Changing a nanobody against a putative gamma-glutamylcyclotransferase

The surface covered by this nanobody, on a putative gamma-glutamylcyclotransferase from Planctomycetota, was made mostly of helices and loops. It included a loop bearing an exposed aspartate, hydrophobic patches on either side of that loop, and an aromatic-rich stretch at the C-terminus. No binder here was made or tested, and all structures and outcomes were computed.

Target sequence: MNLFTYGSLMFDEVWSRLVHGAYVKRAARLRGFARRRVQGDVYPVIVRSHDGDWVDGVVYFDIDPDDLRRLDLFEADAYDRQSHVILVEGCEEHWADAYVLKDGYRHMIHDCQWDPQWFEREALPIFLGNYRGFH

Starting nanobody: DVQLVESGGGLVQPGGSLRLSCAASESISPFYSIAWYRQGPGEQRELVAVISNSGNTDYADSVKGRFTISRDNAKNMVYLLMSNLRPEDTAVYYCNRFFFGPWGQGTQVTVSS

A model of the two together, with the target as the first chain:
């Protein structure tokens, strides 16, 4: 199965610390969703939105089941992993799973949009400096 | 921010058992799993076990079948039951959110004859 990512997993420094396999990675977008910050944390969620909305992200192809277990444990329980059609490099349709916020946790969304450039500058060094898990 | 405090370490003989506790200062968020890590003398920290809010688990190969991670959400507690302990399990054990978090003091486990 393919995995569409829209947050911390888009960054190689995070991804490579979490998964063991090597995967093809391409730019992709998911229509009909909005990306927002979680209250009190640095990572985003996506929720269903207007059909004119989309989320820019990256897709990883053919995820190994063992790495998928690790990804599910990293994303934890606030999400449903759902299959959706994504647009790869602006033109090719593919099925991919995405982590979508469960309706019961909508109250934890911040009103601000999540900014990948802010995350890379401000939050990513904190992530990397504290992580030593899968060595 | 939730704070996680480890306890329950001690001196134990090979083949013995020990239960570590991780007390959270408040309810643990469904946005992250909780993990036990350990660091032996002169070694890097390594992942031991991880548990999600709903009870999904995974273990390092070196501890599978001997260690059990569990949680009590009503008490804001995560536990690591260690059985059939070996000298190589000697380490400072840390409880933290999976992937990310500052390290606490840890709790020392020493397995020695």
């Amino acid at each position: 199965m393919n995995l569409f990512t829209y947050g911390s997993l888009m960054f190689d420094e995070v991804w490579s610390r979490l998964v063991h396999g090597a995967y093809v990675k391409r730019a992709a977008r998911l229509r009909g969703f909005a990306r927002r910050r979680v209250q009190g944390d640095v990572y985003p969620v996506i929720v269903r939105s207007h059909d004119g909305d989309w989320v820019d992200g990256v897709v990883y192809f053919d995820i190994d089941p063992d790495d998928l277990r690790r990804l599910d444990l990293f994303e934890a329980d606030a999400y449903d992993r759902q299959s959706h059609v994504i647009l790869v490099e602006g033109c090719e349709e593919h099925w991919a799973d995405a982590y979508v916020l469960k309706d019961g946790y909508r109250h934890m969304i911040h009103d601000c949009q999540w900014d990948p450039q802010w995350f890379e500058r401000e939050a990513l060094p904190i992530f990397l400096g504290n992580y030593r898990g899968f060595h | 921010d939730v704070q996680l405090v480890e306890s329950g370490g001690g001196l134990v003989q090979p083949g013995g058992s020990l239960r570590l506790s991780c007390a959270a200062s408040e309810s643990i968020s469904p946005f992250y799993s909780i993990a036990w890590y350990r660091q032996g003398p002169g070694e890097q920290r390594e992942l031991v076990a991880v548990i999600s809010n709903s009870g999904n688990t995974d273990y390092a190969d070196s501890v599978k079948g001997r260690f059990t991670i569990s949680r009590d959400n009503a008490k804001n507690m995560v536990y690591l039951l260690m059985s059939n302990l070996r000298p190589e399990d000697t380490a400072v054990y840390y409880c933290n959110r999976f992937f990310f978090g500052p390290w606490g003091q840890g709790t020392q486990v020493t397995v020695s004859s």

Numbering runs sequentially along each chain and follows no antibody scheme. Target residues are labelled as such, and all others are the binder's. Each variant was compared with the parent sequence, meaning the best design up to that point.

In the starting model, P30 in CDR1 formed backbone hydrogen bonds with target D77 and A78, F31 lay in a hydrophobic patch around target Y79, and S33 hydrogen-bonded to the backbone of target L73. In CDR2, N53 and S54 bonded to target D77, while D58 formed a salt bridge with target R69. In CDR3, R97 paired with target D41, and F98 and F99 covered the patch around target F74.

The first variant carried Y32F/F100L, with no net effect on predicted binding. Position 32 only grazed target A76, with or without its hydroxyl. L100 rested against target F127 more closely than phenylalanine had, and F99 reached target L18, but Q44 left target R132. These small shifts may have offset one another, and the starting sequence was kept.

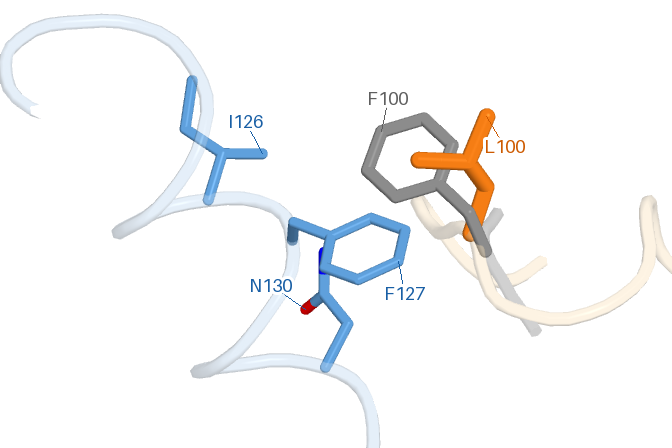
F100L near target I126, F127 and N130, with the old side chain gray, the new one orange and target residues blue. In every panel, a dashed line is a polar contact in that particular model; the discussion ignores those that don't recur across predictions.

Scoring of S33R placed its predicted binding far below that of the parent sequence. Serine had hydrogen-bonded to the backbone of target L73, whereas the arginine variant could not be placed reliably on the target. A hydroxyl so close to the target's main chain probably left little room for a long, charged replacement.

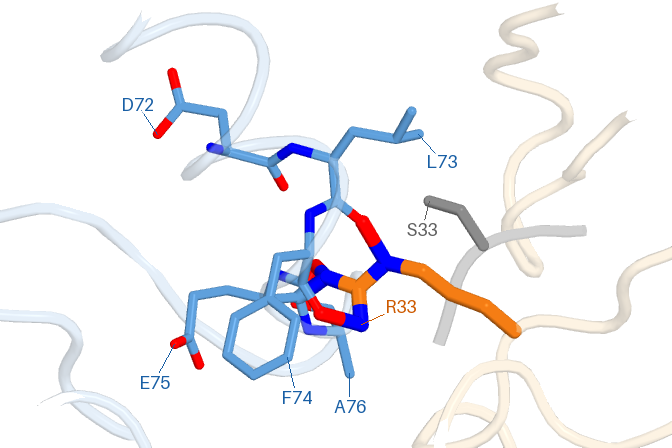
S33R beside target residues D72 through A76.

According to the model, T57F/F100H likely enhanced binding, and this variant became the parent sequence. F57 brushed target R69, as threonine had, and also target L73. H100 held no stable contact where phenylalanine had skimmed target F127 and Y131. Elsewhere, V50 settled against target F134. These contacts did little to explain the gain, and neither change could be credited alone.

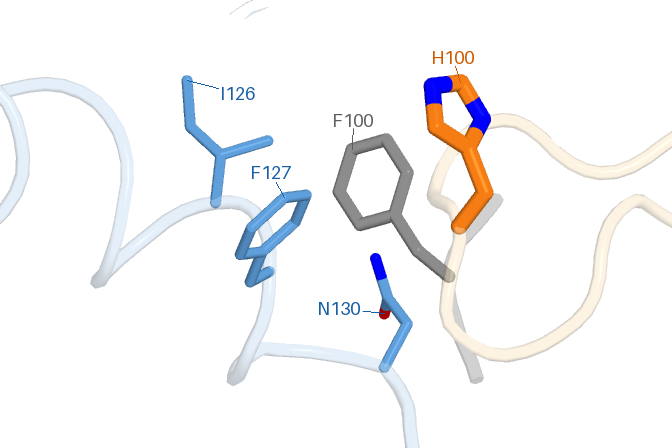
F100H near target I126, F127 and N130.

The binder was next changed by V50H/N56D/D58N, and a large predicted impairment followed. In the parent sequence, V50 and D58 lay against target F134, D58 formed salt bridges with target R69 and R70, and N56 grazed target L73. The variant had no dependable bound structure. Losing the acid or putting polar histidine against target F134 could each have been costly.

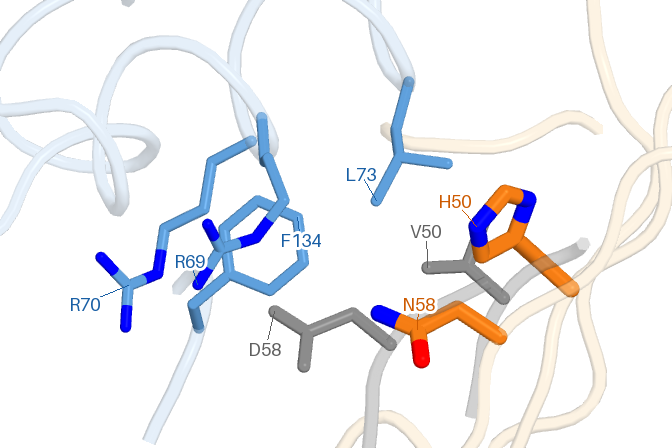
D58N and V50H with target R69, R70, L73 and F134.

The calculation put S33D/S52H far below the parent sequence. S33 had bonded to the backbone of target L73, and S52 had sat loosely by target L73 and D77. No convincing complex emerged afterward. Aspartate cannot normally donate a hydrogen bond from its side chain as serine does, and histidine may have added crowding.

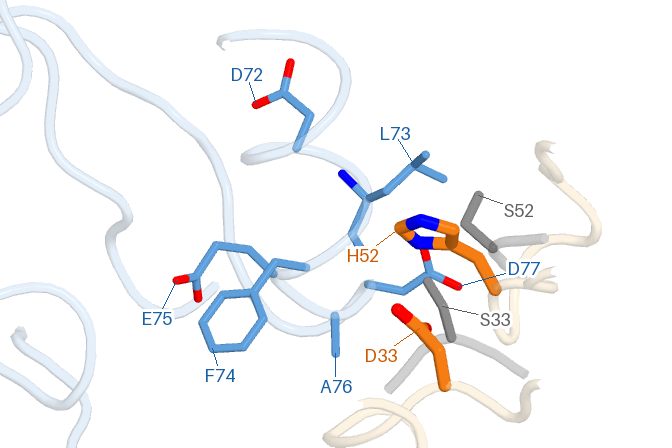
S52H and S33D along target residues D72 through D77.

The model indicated that S33T/N53E/F98I likely diminished binding greatly. T33 preserved the bond to target L73. E53 kept its backbone bond to target D77 but brought a negative charge beside that acid. Where F98 had pressed against target L18, L73, F74 and F134, isoleucine only skimmed target F74 and Y131. Repulsion and lost packing were both plausible causes, although threonine could not be cleared.

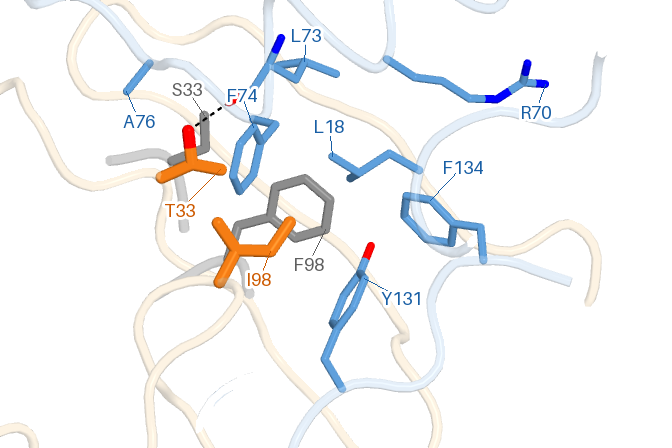
F98I and S33T with target L18, L73, F74, Y131 and F134.

With P30D/D58G, what followed was weaker predicted binding. D30 retained proline's backbone bonds and added a hydrogen bond to target Y105, but its charge sat close to target D77. Glycine at 58 gave up the salt bridges to target R69 and R70 and the contact with target F134. The new bond apparently could not repay the poorer charge pairing.

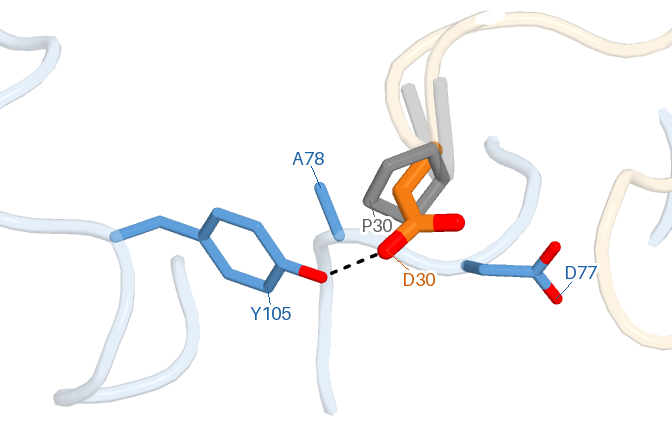
P30D beside target D77, A78 and Y105.

Scoring placed N56R/F98L about level with the parent sequence in predicted binding, so it was not adopted. Asparagine had hardly reached target L73, whereas R56 bonded to the backbone of target A76 and formed a salt bridge with target D77. The smaller L98 kept only target F74 among phenylalanine's partners. A polar gain may have balanced a hydrophobic loss.

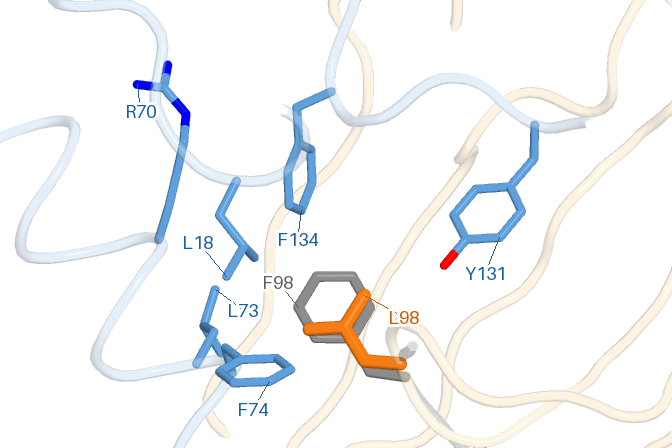
F98L with target L18, L73, F74, Y131 and F134.

By the model's account, S33Q likely diminished binding. Glutamine kept the bond to the backbone of target L73, added one to that of target F74, and lay against target F74 and A76. However, F98 lost its contact with target L73. The longer side chain perhaps disturbed neighboring packing, which illustrates why extra contacts need not mean a better fit.

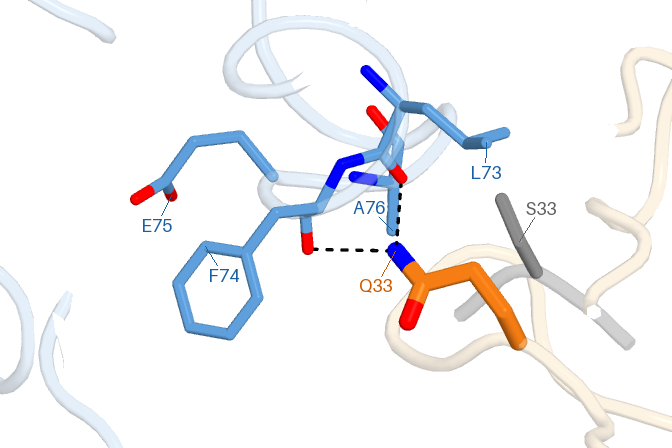
S33Q beside target L73, F74, E75 and A76.

Changing the binder by S52A/F57Y had no net predicted effect, and the parent sequence stayed. Position 52 remained at the fringe of target L73 and D77, and position 57 at the fringe of target R69 and L73. Removing one hydroxyl and adding another seemed to matter little where contact was so light.

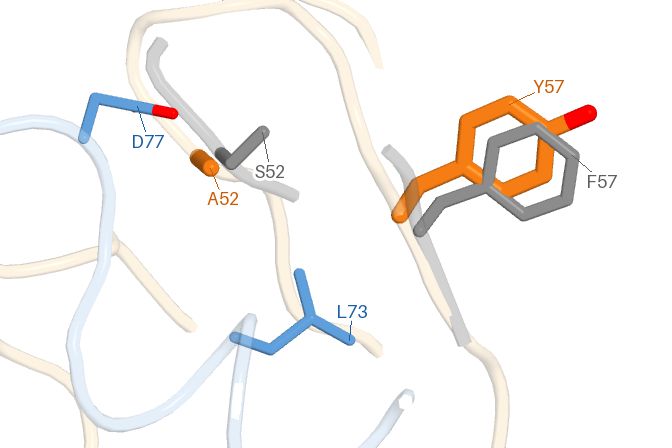
F57Y and S52A near target L73 and D77.

Computed binding for Y32F/S33F/F99L fell far below that of the parent sequence. Previously, Y32 had grazed target A76, S33 had bonded to target L73, and F99 had filled the patch around target V14, F74 and F127. The variant gave no trustworthy arrangement. Given the earlier results at 33, a bulky ring without a hydroxyl there was the leading suspect.

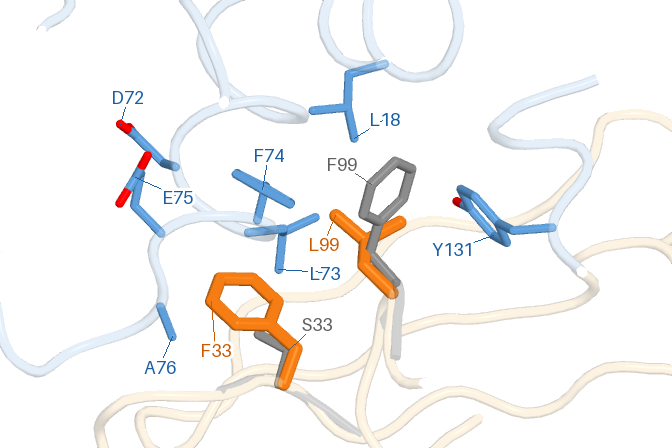
F99L and S33F, with the variant laid onto the earlier design's pose, near target L18, L73, F74 and Y131.

The model suggested that F99L alone likely enhanced binding, and it was carried forward. Leucine kept most of phenylalanine's hydrophobic partners, exchanging target F127 for target L18. Backbone hydrogen bonds appeared between L99 and target G129, G101 and target F127, and L47 and target R132. The smaller side chain may have let the target's C-terminal stretch lie closer. This result also strengthened the suspicion against S33F.

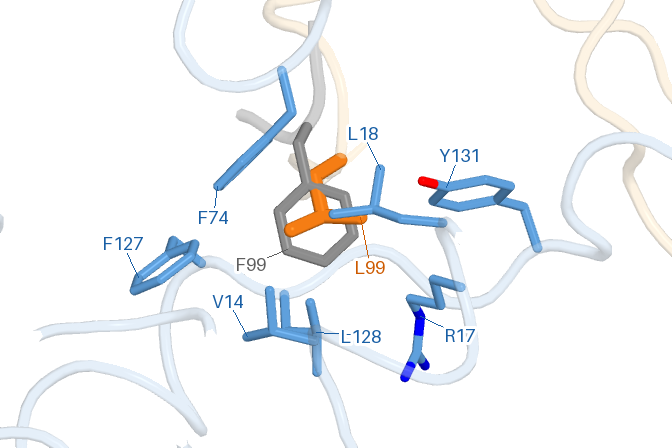
F99L among target V14, R17, L18, F74, F127, L128 and Y131.

The changes S33K/S54D brought a large predicted impairment. The serines had bonded to target L73 and D77, respectively, and without them no reliable binding geometry was found. Lysine probably crowded the target's backbone, while aspartate would have faced another acid, but the two effects were not separated.

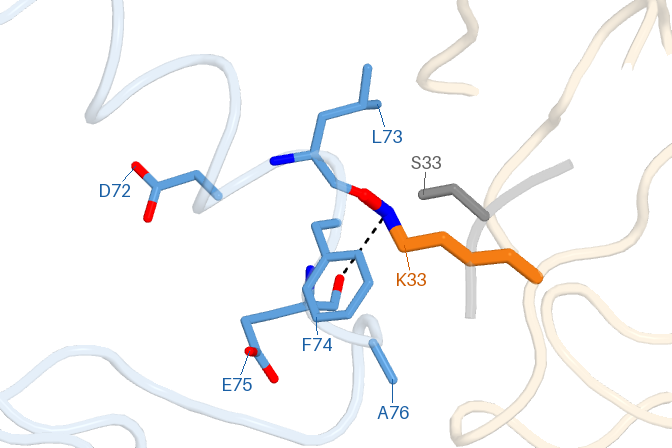
S33K beside target residues D72 through A76.

The calculation left G101K roughly level with the parent sequence, which was retained. Lysine kept glycine's backbone bond to target F127, bonded to the backbone of target I126, and leaned on target F127 and G129. Meanwhile, L99 and W103 lost their contacts with target G129, so the change may have redistributed interactions more than it strengthened them.

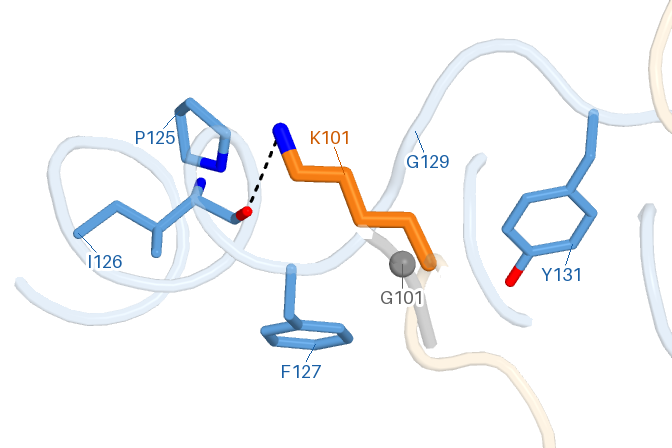
G101K with target P125, I126, F127, G129 and Y131.

Judging from the model, N53L/F98L/G101K likely enhanced binding, and all three changes entered the parent sequence. L53 preserved the bond to target D77, which needed only its backbone. L98 held target L18 and F74 but released target L73. K101 again engaged target I126 and F127, and this time L99 kept its bond to target G129 while adding one to target Y131. Since G101K alone had been neutral, the gain appeared to need at least one of the leucines.

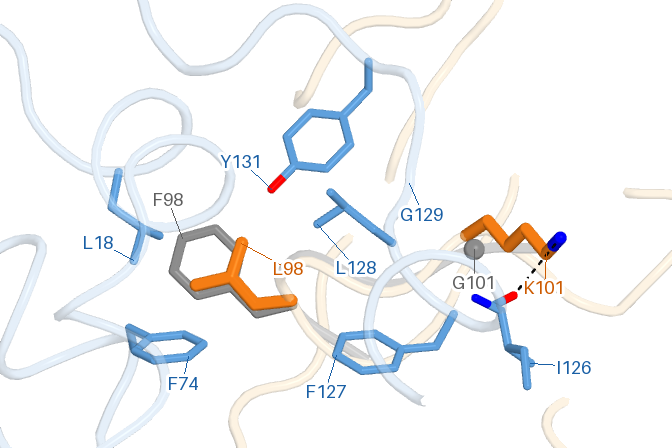
F98L and G101K with target L18, F74, I126, F127 and G129.

After F31W/L99S, predicted binding was greatly impaired. Tryptophan occupied the same patch as phenylalanine and also reached target V45. Serine touched only target Y131, losing leucine's packing against target V14, R17, F74, F127 and L128 along with its backbone bonds. The binder shifted, and framework residues Y37 and R45 came away from target Y131. Stripping the hydrophobic side chain from 99 was the likelier cause, though it was not tested alone.

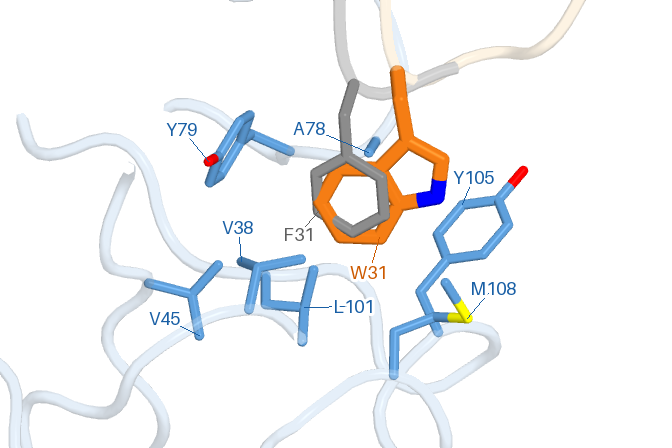
F31W among target V38, V45, A78, Y79, L101 and M108.

Scoring put I28L/K101G below the parent sequence in predicted binding. Neither residue at 28 made a lasting target contact. Glycine kept the backbone bond to target F127 but lost lysine's packing there and its bond to target I126, while L98 slipped off target L18. Lysine may have been useful in this background, although an indirect effect of I28L remained possible.

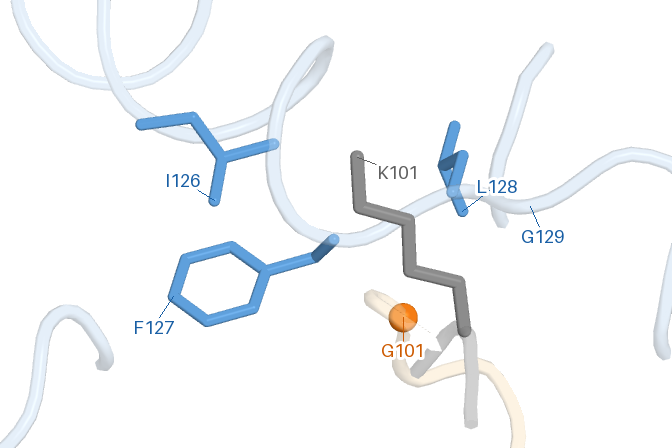
K101G beside target I126, F127, L128 and G129.

According to the model, S52T/N56R likely enhanced binding, and the pair was kept. S52 had by then acquired a hydrogen bond to target D77, which threonine traded for packing against target A76. R56 replaced asparagine's glancing contacts with a salt bridge to target D77 and a bond to the backbone of target A76. Arginine suited this acidic loop chemically, but its earlier pairing with F98L had been neutral, so it could not take sole credit.

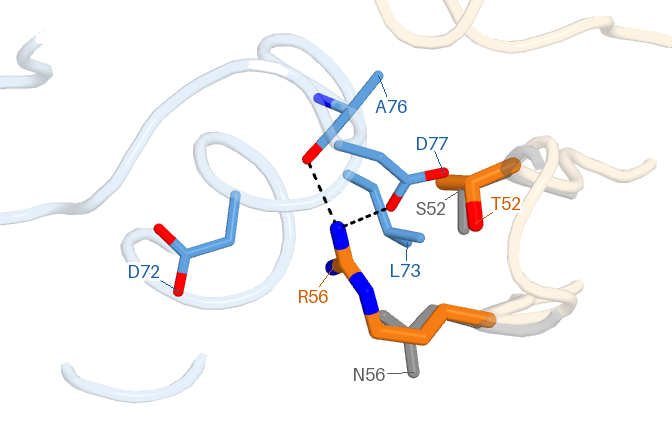
N56R and S52T with target D72, L73, A76 and D77.

That variant was the best design overall, with predicted binding far better than the start and a confidently modelled interface. It carried S52T/N53L/N56R/T57F/F98L/F99L/F100H/G101K.

Final nanobody: DVQLVESGGGLVQPGGSLRLSCAASESISPFYSIAWYRQGPGEQRELVAVITLSGRFDYADSVKGRFTISRDNAKNMVYLLMSNLRPEDTAVYYCNRLLHKPWGQGTQVTVSS

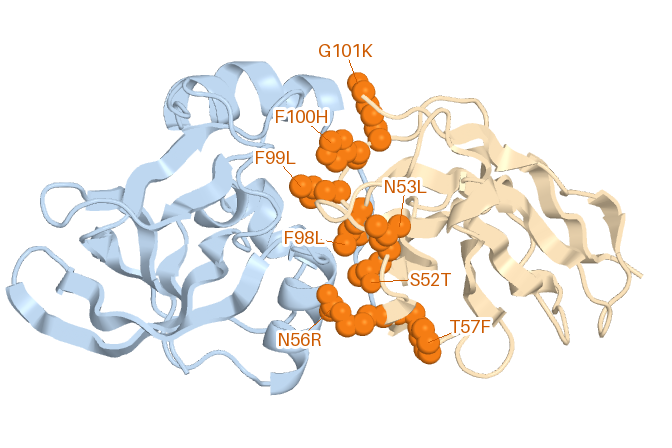
The whole final complex, with the target pale blue, the binder pale orange and side chains that differ from the start as orange spheres.

For this target, the predictions favored hydrophobic side chains on both patches: F31 near target Y79, and leucines at 98 and 99 near target F74. Only F99L improved predicted binding as an isolated change. Between the patches, the favored design kept P30, a small hydrogen-bond donor in S33, and S54 facing target D77, joined by T52 and R56. Opposite charges met where R56, D58 and R97 faced target D77, R69 and D41, respectively. Along the target's C-terminal stretch, L99, K101, R45, L47 and D61 supplied backbone bonds, while H100 ended up against target Y43 and F127.

The predictions argued most consistently against replacing S33, since every variant that did so fared worse. With less certainty, because these changes came in groups, they also disfavored acids at 30, 53 or 54 near target D77, removal of the acid at 58, isoleucine at 98, and a small polar residue at 99.